The target was the Fe/B12 periplasmic-binding domain-containing protein from a Nitrospirota bacterium.

Target sequence: MAKLEQLRVPVFLMSPKTMEDIFGHINTVGRLVGHEKEGRLVVQGLRDRLAEVGRRLTRAKRIRVFYVVNTDPLISIGSASFIHQMVELAGGENIAGRMTMPYPKVSLEEVIRKDPEVIIFPIGTTEGIPEAEQNGWRKWTGLSAVAHNRLYQVQGVLVNRPGPRVVEGIEVLAHLLHPELFSSKESAR

Starting binder, a nanobody (numbered sequentially along the chain): QVQLQESGGGLVQAGGSLRLSCAASEHIFSNYAMGWFRQAPGKEREFVAAITLSSRSTYYADSVKGRFTISRDNAKRTQYLQMSSLKPEDTAVYYCAASPGLTGLPKESEYYYWGQGTQVTVSS

Modelled complex:
Amino acid sequence: MAKLEQLRVPVFLMSPKTMEDIFGHINTVGRLVGHEKEGRLVVQGLRDRLAEVGRRLTRAKRIRVFYVVNTDPLISIGSASFIHQMVELAGGENIAGRMTMPYPKVSLEEVIRKDPEVIIFPIGTTEGIPEAEQNGWRKWTGLSAVAHNRLYQVQGVLVNRPGPRVVEGIEVLAHLLHPELFSSKESAR
Amino acid sequence: QVQLQESGGGLVQAGGSLRLSCAASEHIFSNYAMGWFRQAPGKEREFVAAITLSSRSTYYADSVKGRFTISRDNAKRTQYLQMSSLKPEDTAVYYCAASPGLTGLPKESEYYYWGQGTQVTVSS
């Protein structure tokens, strides 16, 4: 997986819209570099891991998610973004998911009305949201996410690039959204 | 499967120092915030310290602030609690814990992975 990610692939092959596009691109890169069987094994491994996430989430209630791309202006993810698909596959309900553009500007009033149960901040990028701004959301004590202290950081590299690591990103998101389904303990003591 | 394992506890004189270590599985260390709790005999378990996944924010209980320092070593997948100026009231079983949350003052219920605990005894 990491080996195939290090290879340069023509831009038109690396603009996937769906999970199947990502799998198709991995198979194509494998064929182009003479490693077709290895590419198919990588894809099968990714499919198996994704299927396991789906099995654990089968009867889980979907969790309302607000993903913060930027705070001023306030920008989230819409249904055209790949991150939206990842949130959905992880058992989340994107509160901005009815907006069709990939990175819509949202109003604070809309976020409060939708009442997210989880707020997610990507980290590890030069354009990441400062932690002071992340913690600034705690003043909105009426939000379910704030009342239950469900403000989470996620490694930006796992969610910002649609590629082979996308399944790892989905697994991490699923743990954040449904911790009882993926941990050995429901809560501390 | 053991996912968090504390070490470094023991007996120490008041005023002394001790460093606790918590080795974590790759999945937990890479994707979760880390913290320490402690439980003295006959008392409820209490928060001691936490460090965010980014390692840019640390949080401390008032009773240890200025004396204890939490840190992470990514290469060793280990978090540390450096304890200095130890007092007899710091005597407790210390637990390493992991949480998916970005928290300013994490509550025990927000930690989903727990170590077995290591005893720290501070003699007067």

All structures and binding effects here are computed estimates that only experiments could confirm.

## Mutant 1: S54T

With the change S54T, affinity for the target was predicted to decrease. In the starting design, S54 in CDR2 hydrogen-bonded to the target's E131, while its backbone bonded to the target's Q153. The mutant could not be placed reliably on the target, so its contacts were unknown. Threonine keeps the hydroxyl but adds a methyl group next to the backbone, which may have left the loop less able to make those bonds. The starting design remained the best so far.

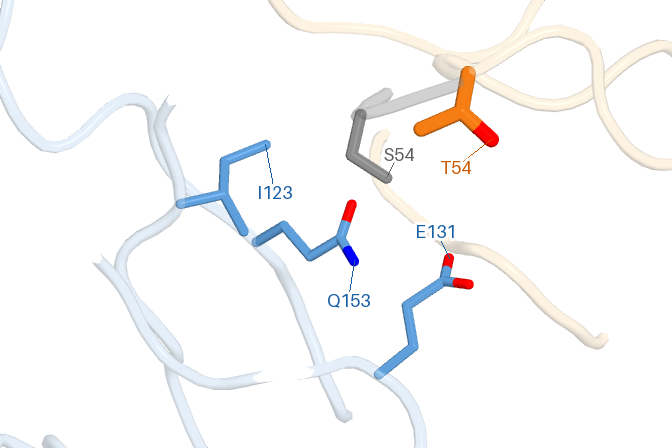
S54T near the target's I123, E131 and Q153, with the old side chain in gray, the new one in orange and target residues in blue. Only one of the repeated predictions is pictured each time, with dashes for its possible hydrogen bonds; a bond that most other predictions lack is treated as absent in the text.

## Mutant 2: L102F

Next came L102F, which greatly improved predicted binding. L102 in CDR3 had rested against the target's Q134, L151 and Q153, with its backbone hydrogen-bonded to R138 and to the backbone of L151. F102 lay against the target's N149 and Y152 instead.

Its neighbours took over the backbone pairing: the binder's G101 bonded to the target's Q153, and T103 bonded to L151 while also touching F121. The binder's E110 lost its hydrogen bond to the target's N149. CDR3 appeared to have shifted by one residue along the target's strand, and this fuller pairing may have mattered more than the aromatic ring itself. L102F was carried forward.

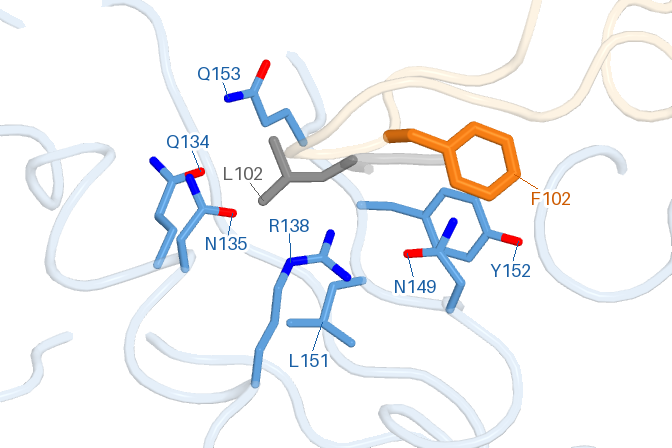
L102F with the target's Q134, R138, N149, L151, Y152 and Q153.

## Mutant 3: F102S+T103I

As for F102S+T103I, the model had this mutant binding more tightly than the best design so far. At position 102, serine kept the contact with the target's Y152 and gave up the one with N149. T103 had sat against the target's F121, L151 and Y152 and hydrogen-bonded to N135 and R138. I103 lost those polar bonds but kept the backbone pairing with L151, and extended its packing to Q134, N135, R138 and Q153. The binder's H27 also came to rest against the target's E168.

Isoleucine plausibly filled the space between the target's helix and strand better than threonine, although the two changes were not tested apart and neither could take the credit. Both were kept.

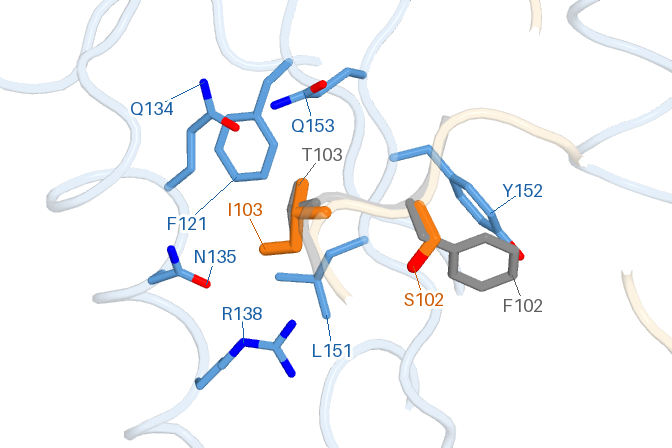
F102S+T103I among the target's F121, Q134, N135, R138, L151, Y152 and Q153.

## Mutant 4: H27W

With H27W installed, the nanobody was expected to be a poorer binder. H27 in CDR1 had both touched and hydrogen-bonded to the target's E168. Tryptophan lay farther along the same helix, against E171, V172 and H175. The binder's N31 also lost its hydrogen bond to E168, and I103 lost its packing against the target's R138 and Y152. The larger ring found new surface, but apparently not enough to repay the contacts it disturbed. H27 was retained.

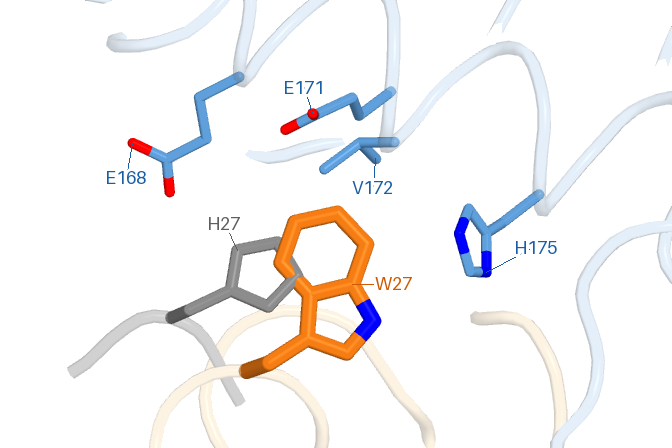
H27W beside the target's E168, E171, V172 and H175.

## Mutant 5: Y112V

The sequence containing Y112V was computed to bind more tightly. Y112 in CDR3 had lain against the target's H175, P179 and S183. Valine kept these contacts and also reached F182, suggesting that a compact nonpolar side chain fitted this helical patch better than a long aromatic one.

CDR1 adjusted too: E26 formed a salt bridge with the target's R165, N31 settled against L158, and Y32 against V172. Lost were the hydrogen bonds from the binder's N31 and S57 to the target's E168 and E131, respectively, and the contact of I103 with the target's F121. Y112V joined F102S+T103I in the best design so far.

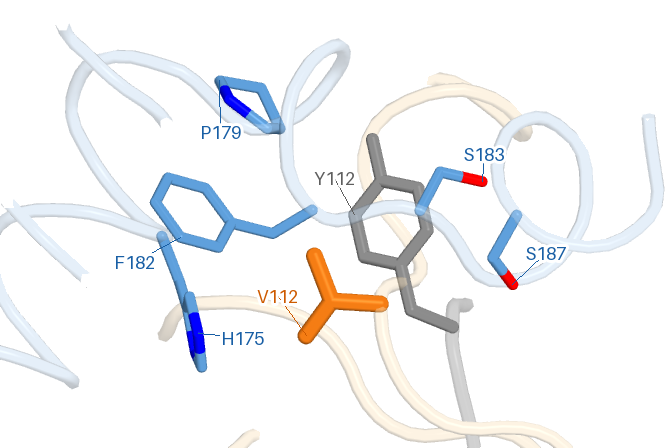
Y112V with the target's H175, P179, F182 and S183.

## Mutant 6: S109G

The predicted effect of S109G on target engagement was negligible. S109 in CDR3 had only grazed the target's P179 and S183, and glycine was similarly peripheral, near P179 and E180. The binder's I103 lost its backbone hydrogen bond to the target's R138 at no evident cost. The serine side chain seemed to contribute little, and the change was not adopted.

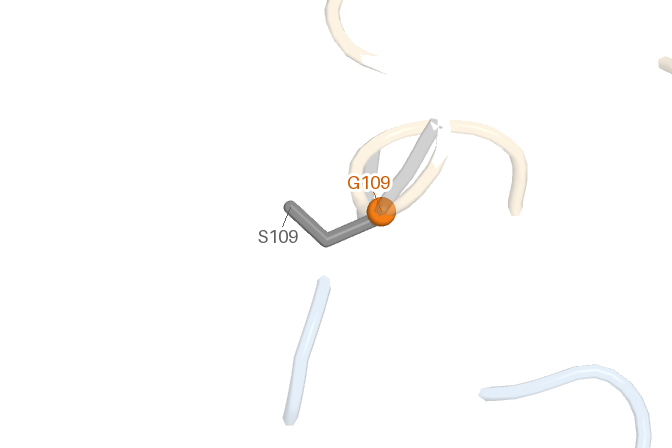
S109G, with no target residue close enough to be drawn.

## Mutant 7: Y32N+G104S

With Y32N+G104S, affinity was predicted to fall sharply. Y32 in CDR1 had packed against the target's V172 and H175 and hydrogen-bonded to H175, whereas the shorter asparagine made no lasting contact. In CDR3, G104 had only skirted the target's R138 and N149, and serine added a hydrogen bond to N149. The binder's E26, N31 and P100 lost their respective contacts with the target's R165, L158 and H175.

Removing a ring that supplied both packing and a polar bond was the likelier cause, but serine might also have strained a loop that needed glycine's flexibility. Neither change was kept.

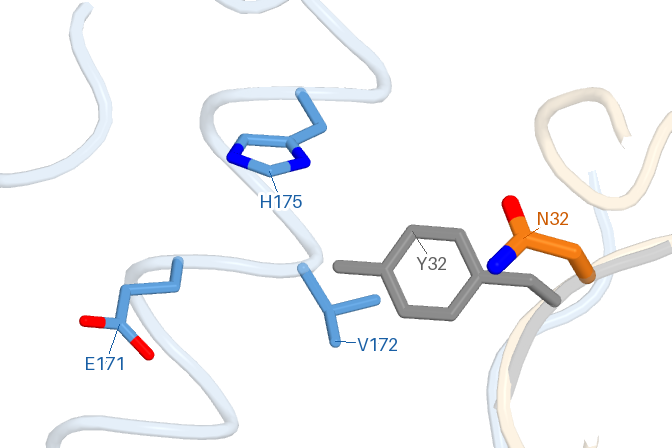
Y32N opposite the target's E171, V172 and H175.

## Mutant 8: V112M+Y113M

Then came V112M+Y113M, which left predicted binding about where it was. M112 retained valine's contacts with the target's H175, F182 and S183, though not with P179. Y113 had rested against H175, which M113 only brushed. Elsewhere, the binder's N31 regained its bond to the target's E168, I103 touched Q134, and P100 lost contact with H175.

Position 112 seemed to accept another nonpolar side chain, and the ring at 113 seemed dispensable, although opposing effects could have cancelled. The best design so far stayed as it was.

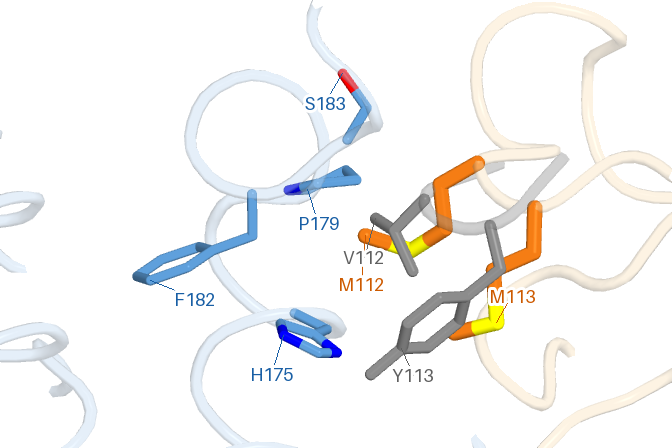
V112M+Y113M beside the target's H175, P179, F182 and S183.

## Mutant 9: S102P

In the case of S102P, the model had the nanobody binding far more weakly. S102 had touched the target's Y152, but the proline mutant gave no trustworthy binding pose. Position 102 sat between G101 and I103, whose backbones paired with the target's strand. Leucine, phenylalanine and serine had all allowed some pairing with that strand; proline, which restricts the backbone and lacks an amide hydrogen, probably could not adopt the shape needed. Serine stayed.

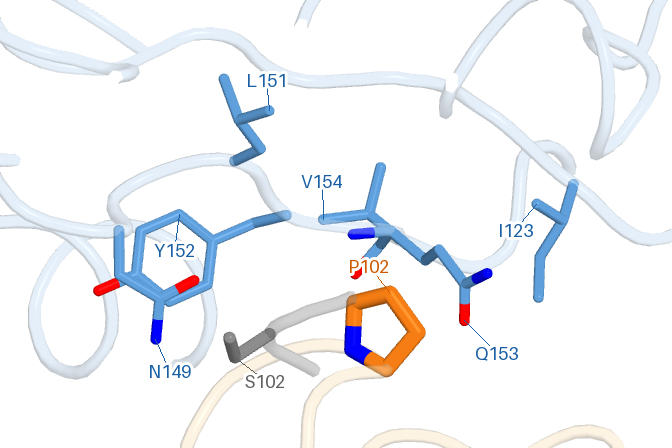
S102P laid onto the earlier design's pose, near the target's N149, L151, Y152 and Q153.

## Mutant 10: H27K+I103L

With H27K+I103L in place, the nanobody was expected to be a roughly equivalent binder. K27 lay against the target's E168, as histidine had, but brought its positive charge close to the target's R49. The binder's E26 likewise approached the like-charged E168, while N31 regained its hydrogen bond to that residue.

L103 preserved the backbone pairing with the target's L151 and the packing against L151 and Q153, exchanging contacts with R138 and Y152 for E131, Q134 and N135. Either branched hydrophobic residue appeared able to occupy this site, though the paired changes could have masked each other. Neither was adopted.

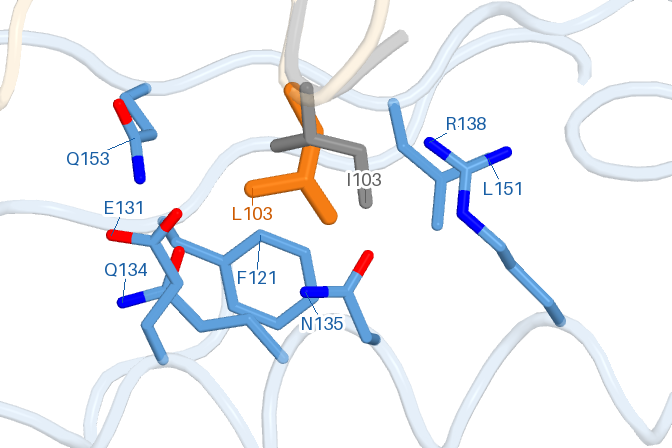
I103L among the target's E131, Q134, N135, R138, L151 and Q153.

## Mutant 11: N31T

The sequence containing N31T was computed to bind much more weakly. N31 in CDR1 had rested against the target's L158; threonine kept that contact and added V172. The binder's L53 and E110 gained packing against the target's Q155 and Y152, respectively, while E26 lost its salt bridge with R165.

These contacts did not readily explain so large a drop. Threonine's branching may have disfavored the loop shape that asparagine supported. N31 was retained.

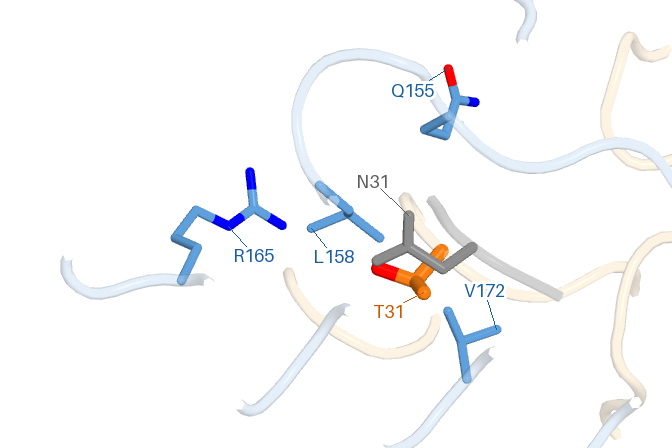
N31T with the target's Q155, L158, R165 and V172.

## Mutant 12: V112N

The predicted effect of V112N was weaker engagement of the target. Asparagine still touched the target's H175 and S183, and added a hydrogen bond to H175 and a backbone bond to S184, but lost valine's packing against P179 and F182. Other losses included the binder's E110 against the target's P179, N31 against L158, and the salt bridge from E26 to R165.

Valine and methionine had both reached F182, whereas tyrosine and asparagine had not. This suggested that nonpolar contact there was worth more than extra hydrogen bonds. V112 stayed.

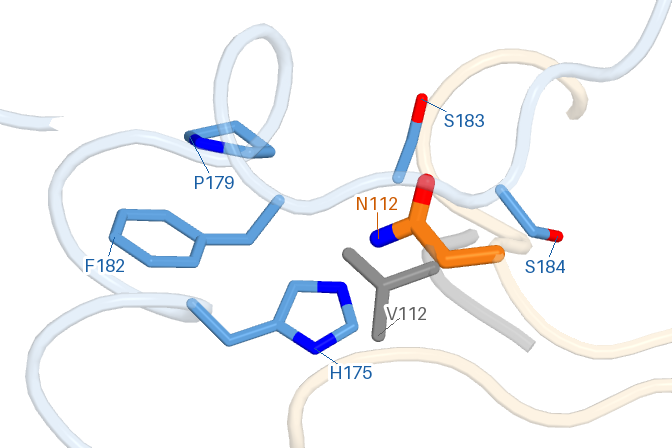
V112N beside the target's H175, P179, F182, S183 and S184.

## Mutant 13: G101V

With G101V, affinity was predicted to decrease. Valine preserved glycine's backbone hydrogen bond with the target's Q153 and added packing against that residue. However, the binder's L53 lost its contacts with the target's I123 and Q153, and E26 lost its salt bridge. New contacts from I103 to the target's F121 and Q134, and from N31 to E168, evidently did not compensate. A side chain at 101 may have crowded CDR2 away from the strand, so that one contact came at the expense of others. Glycine was kept.

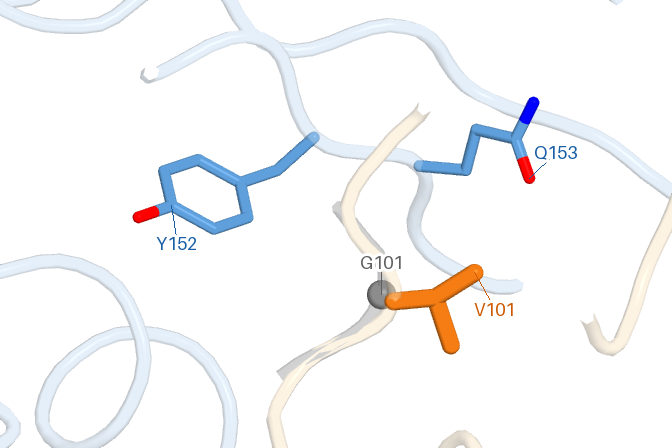
G101V next to the target's Y152 and Q153.

## Mutant 14: N31D

Next was N31D, which greatly worsened predicted binding. Aspartate left the target's L158, touched Q155 and formed a salt bridge with R165, and the whole binder shifted. The binder's E26 lost its own bridge to R165, H27 left the target's E168, and S30 lost its backbone bond to Q155. In the new pose, Y32, L53 and P100 gained contacts with the target's E168, Q155 and V172, respectively.

The new charge may have drawn CDR1 into a poorer arrangement. Since neutral threonine had also fared badly, the position seemed to depend on asparagine's particular combination of shape and polarity. The change was dropped.

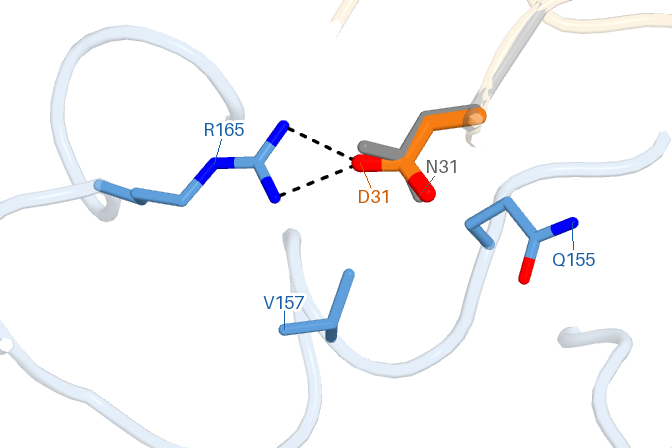
N31D near the target's Q155, V157 and R165, with the old binder laid onto the new pose.

## Mutant 15: E26K

As for E26K, the model had it binding about as tightly as the best design so far. E26 in CDR1 had formed the salt bridge with the target's R165. Lysine made no persistent contact, while the binder's N31 regained its hydrogen bond to the target's E168. The bridge therefore appeared dispensable or easily compensated, and its loss alone probably did not explain the earlier weaker mutants. E26K was not adopted.

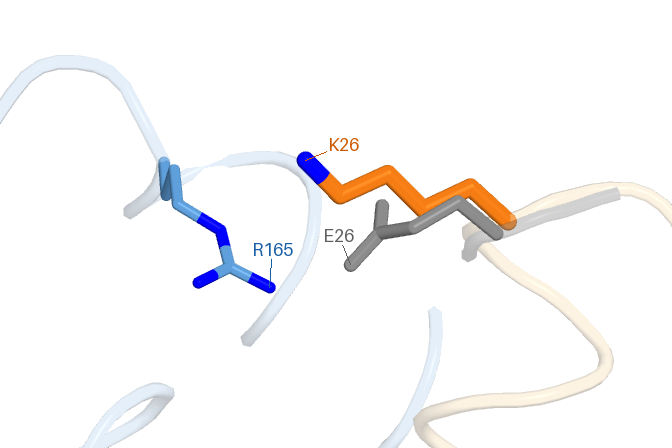
E26K near the target's R165.

## The final design

The best design overall was mutant 5, carrying L102S+T103I+Y112V relative to the start. It had a confidently modelled interface and was predicted to bind far better than the starting nanobody.

Final sequence: QVQLQESGGGLVQAGGSLRLSCAASEHIFSNYAMGWFRQAPGKEREFVAAITLSSRSTYYADSVKGRFTISRDNAKRTQYLQMSSLKPEDTAVYYCAASPGSIGLPKESEYVYWGQGTQVTVSS

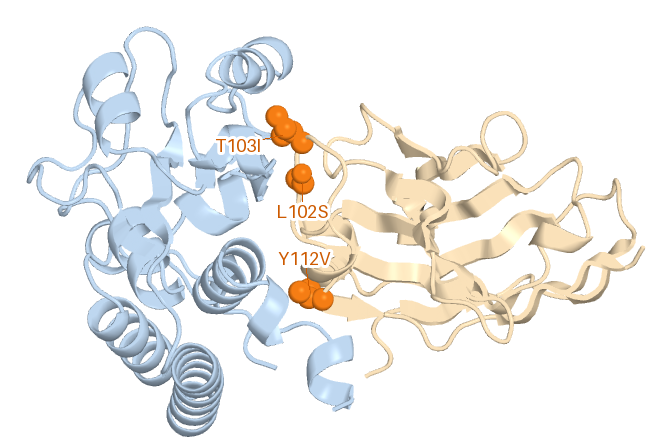
The whole final complex, with the target in pale blue, the binder in pale orange and the side chains that differ from the start as orange spheres.

## What the target wanted

The predictions favored a CDR3 paired backbone to backbone with the target's strand, through G101 to Q153 and I103 to L151. They favored glycine at binder position 101, a residue other than proline at 102, and a branched hydrophobic side chain at 103, between the strand and the neighbouring helix. Position 112 did best with a nonpolar, non-aromatic residue reaching the target's F182.

In CDR1, the predictions favored N31 beside the target's L158 and probably the Y32 ring against V172 and H175. In CDR2, they favored the small S54, bonded to the target's E131 and Q153, with L53 packed alongside. Binder positions 26 and 109, and possibly 113, looked more forgiving.

The changes to avoid were tryptophan at 27, threonine or aspartate at 31, threonine at 54, valine at 101, proline at 102, asparagine at 112, and the pair Y32N+G104S. An extra hydrogen bond or salt bridge did not improve predicted binding when the surrounding contacts were disturbed to make it.